The starting design was a 118-residue nanobody set against a DUF3574 domain-containing protein from Fictibacillus macauensis ZFHKF-1. Nothing here was made or measured in a lab: the structures and the binding effects are all predictions.

The target sequence, which may be a single domain of the protein: MGQFKTGVTQGFNFTTGTNYRITVGINDGDTNCQPIPTAQALAYIERVCSVTFPNGYTVLESVTGYTDRRTGRPYVQTSFVIIVLNTTEAEVLECVSLYSQRFNQRILVERTRVDYTYYK

The starting nanobody: QVQLQESGGGLVQAGGSLRLSCAASGTISSEIYMGWYRQAPGKERELVAGIGSLGAARYADSVKSRFTISRDNAKNTVYLQMNSLKPEDTAVYYCAALNLGVDFTEYWGQGTQVTVSS

Here is the predicted structure of the unmutated complex.
Amino acid sequence: MGQFKTGVTQGFNFTTGTNYRITVGINDGDTNCQPIPTAQALAYIERVCSVTFPNGYTVLESVTGYTDRRTGRPYVQTSFVIIVLNTTEAEVLECVSLYSQRFNQRILVERTRVDYTYYK
Amino acid sequence: QVQLQESGGGLVQAGGSLRLSCAASGTISSEIYMGWYRQAPGKERELVAGIGSLGAARYADSVKSRFTISRDNAKNTVYLQMNSLKPEDTAVYYCAALNLGVDFTEYWGQGTQVTVSS
Repeated sequence: MGQFKTGVTQGFNFTTGTNYRITVGINDGDTNCQPIPTAQALAYIERVCSVTFPNGYTVLESVTGYTDRRTGRPYVQTSFVIIVLNTTEAEVLECVSLYSQRFNQRILVERTRVDYTYYK
Repeated sequence: QVQLQESGGGLVQAGGSLRLSCAASGTISSEIYMGWYRQAPGKERELVAGIGSLGAARYADSVKSRFTISRDNAKNTVYLQMNSLKPEDTAVYYCAALNLGVDFTEYWGQGTQVTVSS
């Protein structure tokens, strides 16, 4: 742990909150193929987020690798990582249930405690 | 393909309560998000409360603690319990549904008048 320097008169005023990270792969869970064009999948993902998370959300396009447990074959898929602060577990559940149904996929949900602030 | 029927509006004294109901019929997706909007004369329609199919509820700041949204998925019906009513709550209240499972189609009811007298 380093020592803070003299002269830091302005700092961040953090709030403690809960961050959700949701990873949605867009390959079909049964075929391991992508049945929905990436632009269409993103449009759906963003529309659901806009309804579900009115306090804000971030969506990142990403790549997810995985191995089919039955065959041992590796696959790579386009995925989207959704980052949401200032929401509830109930809202996240609503969101991921829609994605699970739309994409026929297991949805990864991570929850972390964070300190956050908005700097102006 | 979805029809929405509101009921329960009327005239009530300030401080009183009303319960609005909205029954949905037709081809109903299990992934329908439902809610209540209101519009006072000369003002824009505004969200009052919304509820997802799993029961996650959301409220406008002006009605938090006073209004409660709930849904009965077996009856495809959404309720708005309005307590501690104020003259500022006077508006036509509209039920709305958004189909998130298929095509993002928005459905609207005909509206029900709520009038709160001082």

Residues are numbered sequentially along each chain, not by an antibody scheme.

The nanobody lay across two target helices. On one, its CDR2 backbone from S53 to A56 hydrogen-bonded to the target's E94, while E31 of CDR1 touched the target's L98. On the other, the binder's Y33, L98 and L100 gathered around V51, F104 rested on Y44 and R47, and E106 formed a salt bridge with R47. At the end of that helix, the binder's R58 reached the backbone of V51 and the loop residue P54. This design was the first running best, and each step's replacements were made on whichever design held that place.

## Step 1: L98S and L100P

For the L98S and L100P variant, predicted affinity fell far below that of the running best. Both CDR3 leucines had covered the target's V51, and L100 also touched the target's L98 and made a backbone hydrogen bond to Y44. The variant could not be placed reliably. Serine gives up nonpolar surface, while proline constrains the backbone and removes its NH, so either could have been responsible.

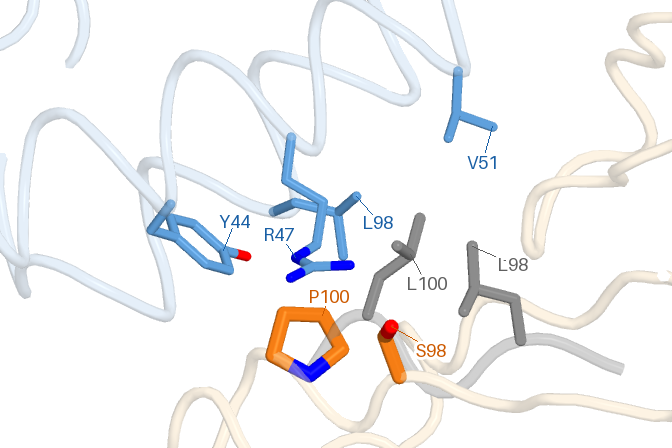
L98S and L100P near the target's Y44, R47, V51 and L98, with old side chains gray, new ones orange and target residues blue. These views use one predicted model apiece and draw its polar contacts as dashes; the text goes by what most predictions agree on, which may be fewer bonds.

## Step 2: G52P

The takeaway for G52P was a steep drop in predicted binding, with no dependable bound structure. The binder's G52 only grazed the target's E94, but it came just before the CDR2 stretch that bonded to that glutamate. Glycine takes little room and allows unusual backbone angles, and the loop may have needed one or both properties.

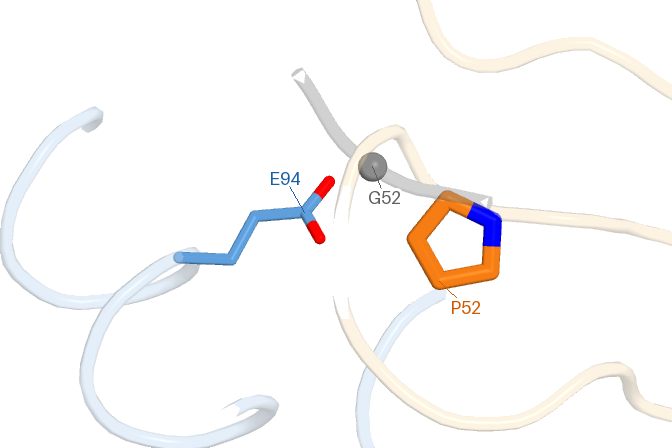
G52P beside the target's E94.

## Step 3: L100R

With L100R in place, modelled binding fell, and the nanobody's position became uncertain. The leucine had lain against the target's V51 and L98. Arginine probably brought a charge into a nonpolar patch with little to compensate for it.

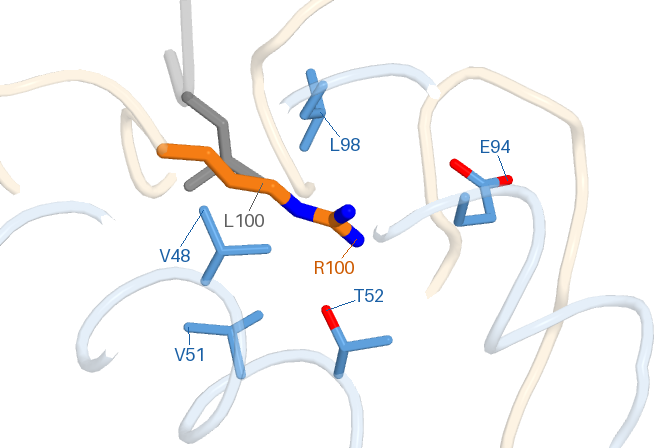
L100R among the target's V48, V51, T52, E94 and L98.

## Step 4: R58K and F104R

The bottom line on R58K and F104R was much poorer predicted binding. The binder's R58 had hydrogen-bonded to the backbone of the target's V51 and leaned on P54, while F104 lay on Y44 and R47. No trustworthy arrangement emerged. Lysine offers fewer hydrogen-bonding options than arginine, and a positive charge at 104 might repel R47, but the two effects could not be separated.

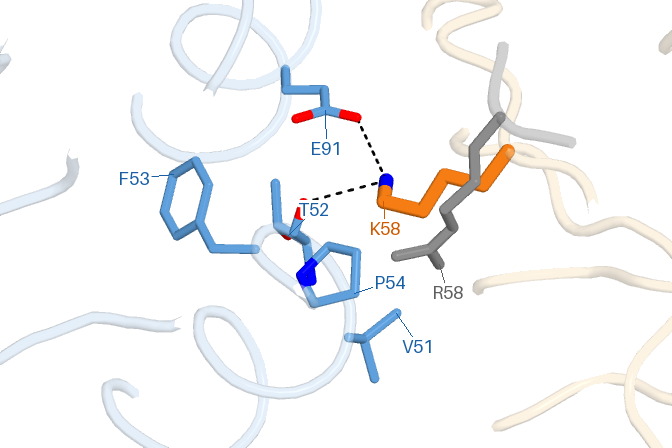
R58K near the target's V51, T52, F53, P54 and E91.

## Step 5: L54F and V102W

Owing to L54F and V102W, the modelled complex strengthened, and this design became the running best. In CDR2, F54 kept the backbone bond to the target's E94 and traded contact with L93 for S97 and L98. In CDR3, V102 had made no consistent contact, whereas W102 spread across the target's I36, Q40, Y44 and R102. Both larger rings plausibly helped by covering more surface, though neither can take sole credit.

Other contacts shifted too. The binder's E31 gained packing and a hydrogen bond with Y44, plus a salt bridge to R102. Its L98 eased off V51, and L100 lost its links to the target's Y44 and L98.

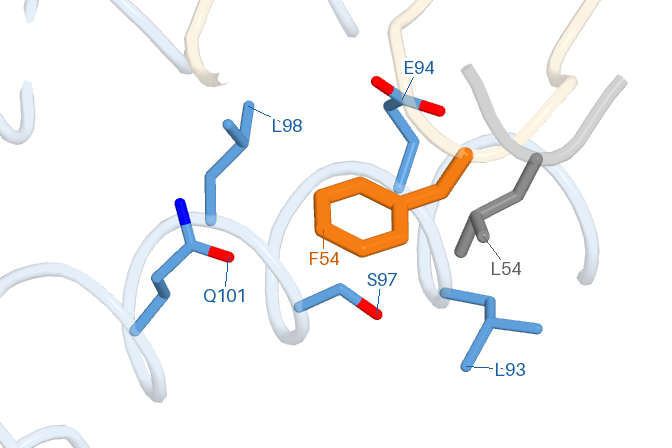
L54F with the target's L93, E94, S97, L98 and Q101.

## Step 6: S30T

For the S30T variant, computed affinity stayed about level. Threonine retained serine's hydroxyl and its hydrogen bond from CDR1 to the target's Q101. The extra methyl group brought no evident benefit, and S30 stayed.

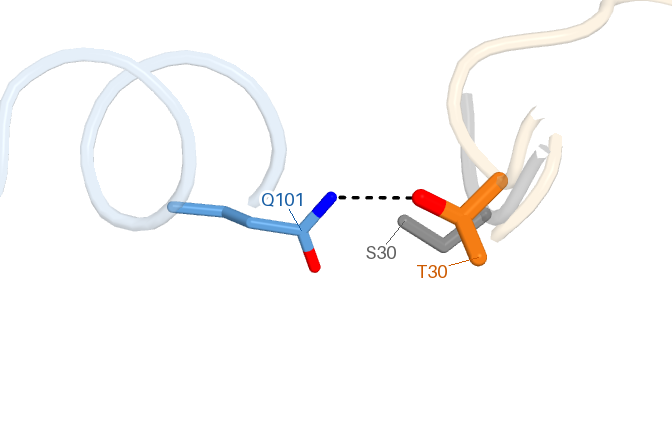
S30T next to the target's Q101.

## Step 7: G52K and S53H

The takeaway for G52K and S53H was that predicted binding deteriorated badly, leaving no reliable placement. Before, G52 had brushed the target's E94 and the backbone of S53 had bonded to it. A lysine might look like a natural partner for glutamate, but the added bulk at these positions probably disturbed the close approach of CDR2.

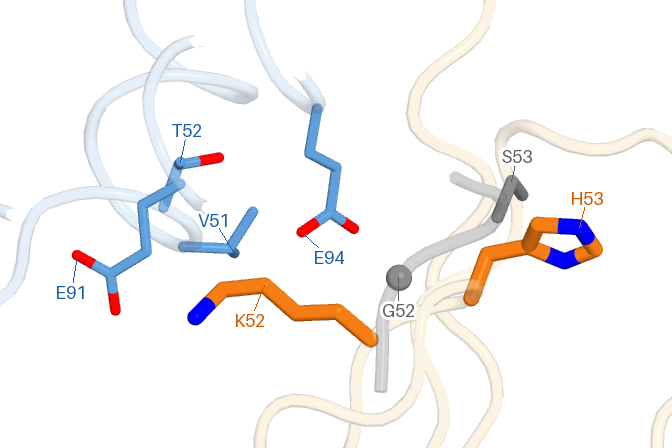
G52K and S53H near the target's V51, T52, E91 and E94.

## Step 8: R58F and L98F

With R58F and L98F in place, expected binding fell sharply, and the binding geometry was unresolved. In the running best, the binder's R58 made a salt bridge with the target's E91 as well as its contacts with V51 and P54. A phenylalanine side chain can supply neither that bridge nor the hydrogen bond. The binder's L98 only skimmed V51, though a ring there may have added crowding.

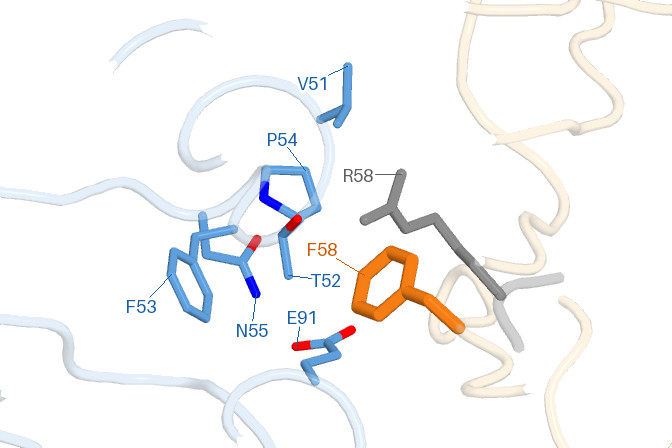
R58F with the target's V51, T52, F53, P54, N55 and E91.

## Step 9: F54L and F104N

The bottom line on F54L and F104N was poorer predicted binding. Leucine at 54 kept the bond to the target's E94 but returned to L93, giving up S97 and L98. N104 still touched R47, as the phenylalanine had, and the binder's E31 lost its packing on Y44. The result was consistent with a useful ring at 54, although the asparagine may have shared the cost.

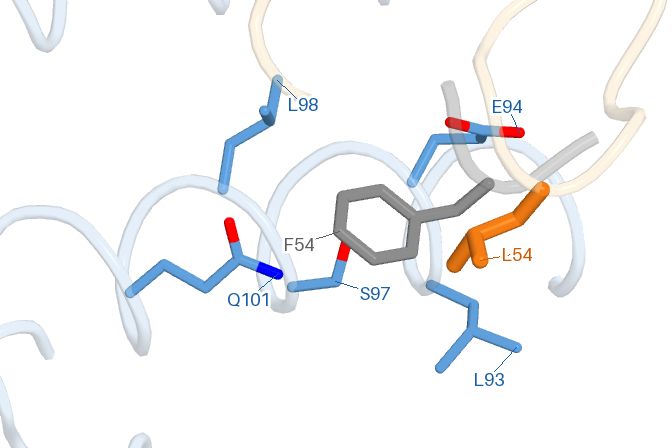
F54L beside the target's L93, E94, S97, L98 and Q101.

## Step 10: G101S

G101S left the modelled complex about as strong as before, and it was not kept. The glycine's backbone hydrogen bond to the target's R47 gave way to glancing contacts with Y44 and R102, and the binder's E31 lost its hydrogen bond to Y44. The contacts do not explain why these losses cost so little.

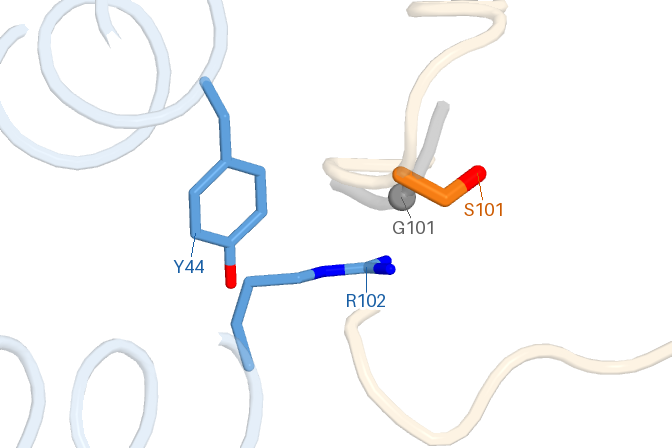
G101S near the target's Y44 and R102.

## Step 11: R58S

For the R58S variant, predicted affinity fell. Serine still touched the target's P54 but was apparently too short to reach the V51 backbone or E91. In CDR3, F104 picked up the target's A43 and E106 regained its salt bridge with R47, without making up the difference.

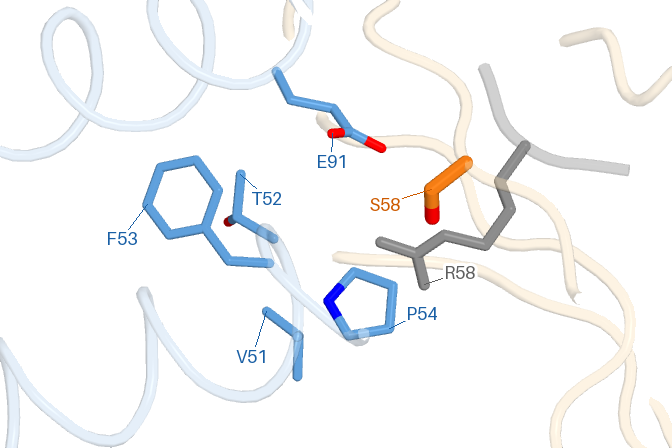
R58S with the target's V51, T52, F53, P54 and E91.

## Step 12: R58Q

The takeaway for R58Q was improved predicted binding, making it the new running best. Glutamine kept the contact with the target's P54 and the bond to the V51 backbone, added a bond to the T52 backbone, and exchanged the E91 salt bridge for a hydrogen bond. Set beside serine, this suggested that the position needed reach and well-placed polar groups more than it needed a charge.

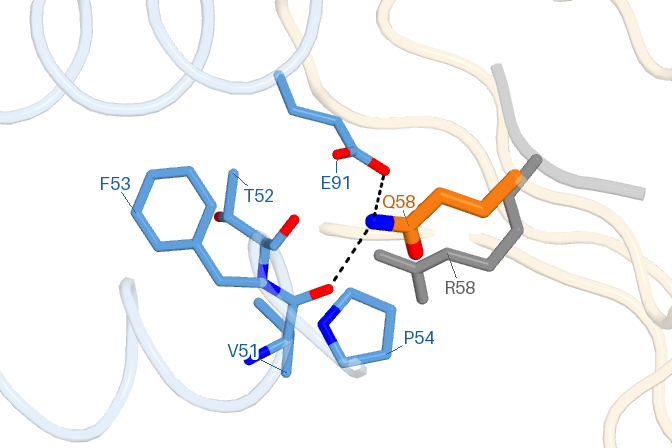
R58Q with the target's V51, T52, F53, P54 and E91.

## Step 13: S30L and F104T

With S30L and F104T in place, computed binding stayed about level, and neither was carried forward. L30 swapped serine's hydrogen bond to the target's Q101 for light contact with L98 and Q101. Where F104 had covered A43, Y44 and R47, threonine touched only R47. Unless the replacements offset each other, neither the hydroxyl nor the ring was essential.

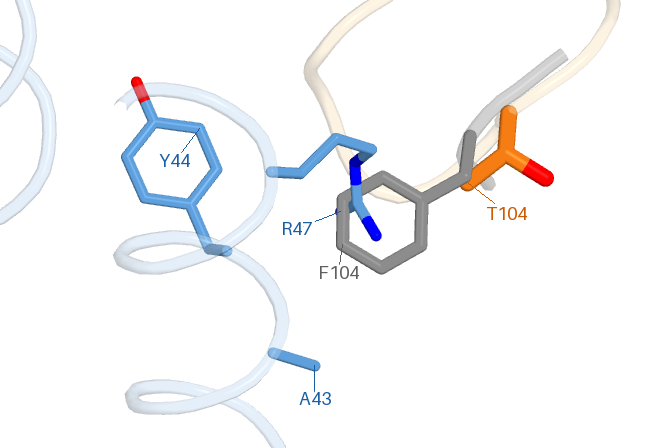
F104T beside the target's A43, Y44 and R47.

## Step 14: S30I

The bottom line on S30I was essentially unchanged predicted binding, so the running best stood. Isoleucine gave up the hydrogen bond to the target's Q101 and nestled against L98 and Q101 instead, while the binder's E31 lost touch with that leucine. It looked like an even trade.

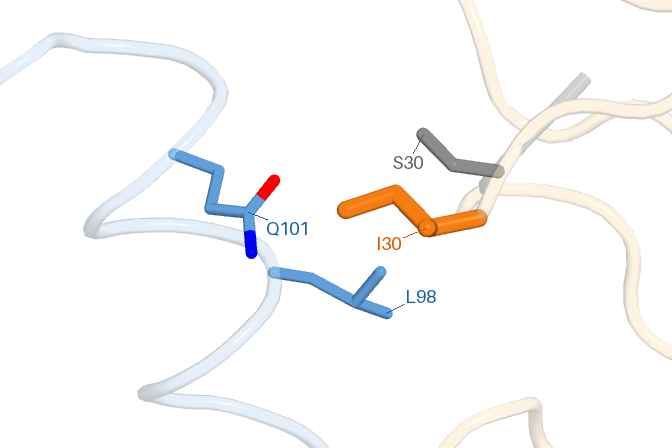
S30I against the target's L98 and Q101.

## Step 15: G52R

Owing to G52R, the modelled complex weakened severely and had no credible arrangement. The glycine had sat just within reach of the target's E94, yet an opposite charge there did not help. Together with the proline and lysine variants, this pointed to a spot with little room for a side chain.

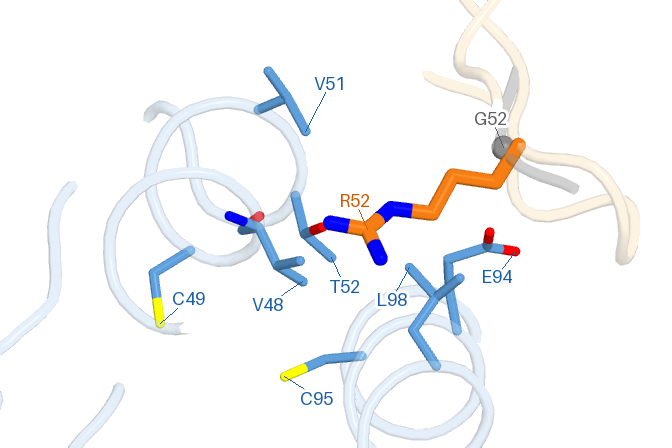
The G52R variant laid onto the earlier design's pose, with the target's V48, C49, V51, T52, E94, C95 and L98.

## Step 16: Y33F and F104L

For the Y33F and F104L variant, expected affinity fell. F33 still lay on the target's V51, while L104 kept R47 but lost A43 and Y44. In CDR2, A56 came away from the target's A90 and Q58 lost its bond to E91. Threonine at 104 had shed the same contacts as leucine with no net penalty in step 13, so the missing tyrosine hydroxyl was a possible cause, though it was never tested alone.

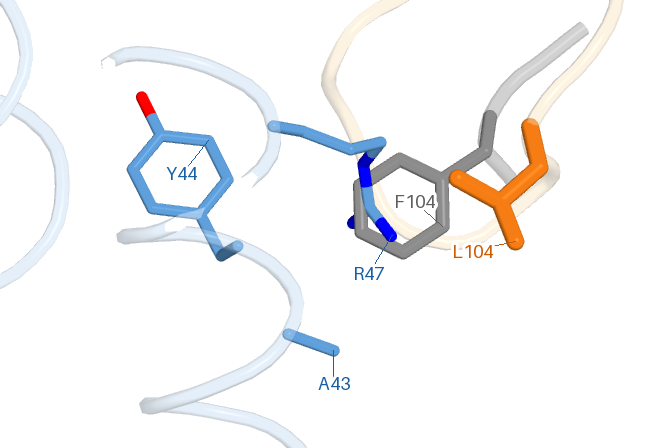
F104L near the target's A43, Y44 and R47.

## Step 17: S53A and F54D

The takeaway for S53A and F54D was far weaker predicted binding, with no well-defined complex. Both original residues had bonded through their backbones to the target's E94, and F54 also covered S97 and L98. Aspartate removed that cover and put a negative charge beside a glutamate, a likely source of trouble. Losing serine's hydroxyl could also have unsettled the loop.

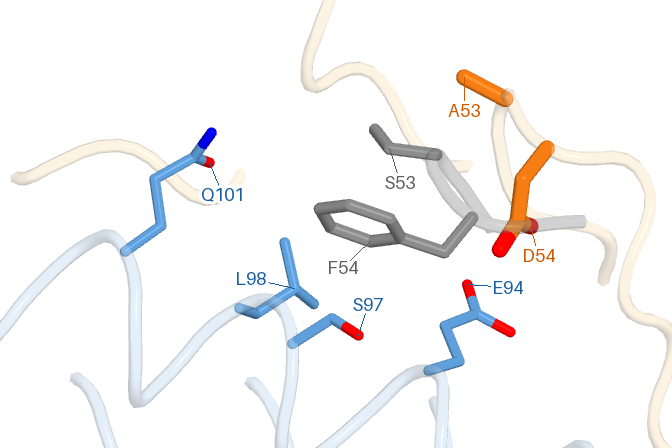
S53A and F54D with the target's E94, S97, L98 and Q101.

## Step 18: S30I and I32T

With S30I and I32T in place, predicted binding rose, and the pair joined the running best. I30 only brushed the target's L98 and Q101, without serine's hydrogen bond, and neither isoleucine nor threonine at 32 made steady contact. The binder's Q58 gained packing on the target's T52, while E31 lost L98 and A56 lost A90.

Since S30I alone had been neutral on the same background, I32T appeared to make the difference, by itself or together with I30. The contacts offer no clear reason, though a change in the shape of CDR1 is possible.

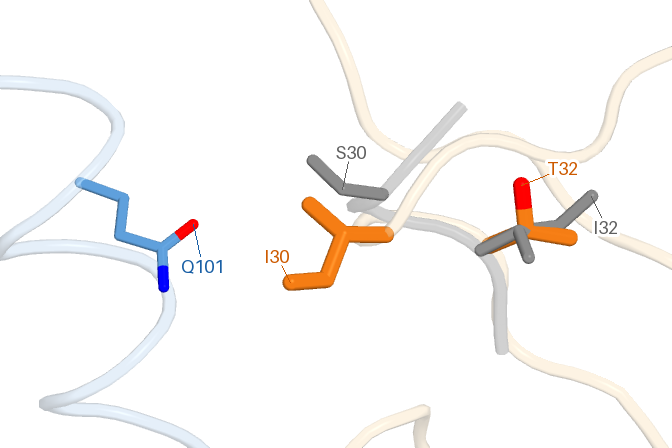
S30I and I32T, shown with the target's Q101.

## The final design and what the target wants

The best design overall carried S30I, I32T, L54F, R58Q and V102W. Its interface was modelled with confidence, and its predicted binding was far better than that of the start.

Its sequence: QVQLQESGGGLVQAGGSLRLSCAASGTISIETYMGWYRQAPGKERELVAGIGSFGAAQYADSVKSRFTISRDNAKNTVYLQMNSLKPEDTAVYYCAALNLGWDFTEYWGQGTQVTVSS

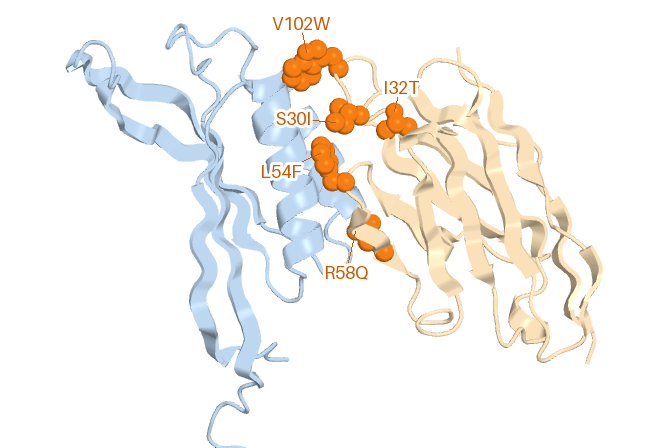
The whole final complex, with the target pale blue, the binder pale orange and the side chains that differ from the start as orange spheres.

The predictions favored a binder that spanned both helices and held the target's E94 with the CDR2 backbone from 53 to 56, preceded by glycine at 52. They favored aromatic rings at binder positions 54 and 102, introduced together: phenylalanine over the target's E94, S97 and L98, and tryptophan over I36, Q40, Y44 and R102. At 58, glutamine did best, linking the target's T52 backbone to E91.

Around that core, the binder's L100 supplied nonpolar cover for V48 and V51, Y33 also rested on V51, the CDR3 backbone bonded to R47, and E31 paired with Y44 and R102. Threonine was preferred at 32, at least alongside I30, while positions 30 and 101 tolerated the replacements tried.

The clearest things to avoid, according to the predictions, were proline or a long side chain at 52, arginine at 100, and a residue as short as serine at 58. Aspartate at 54, proline at 100 and arginine at 104 also looked risky, although each was seen only alongside another replacement.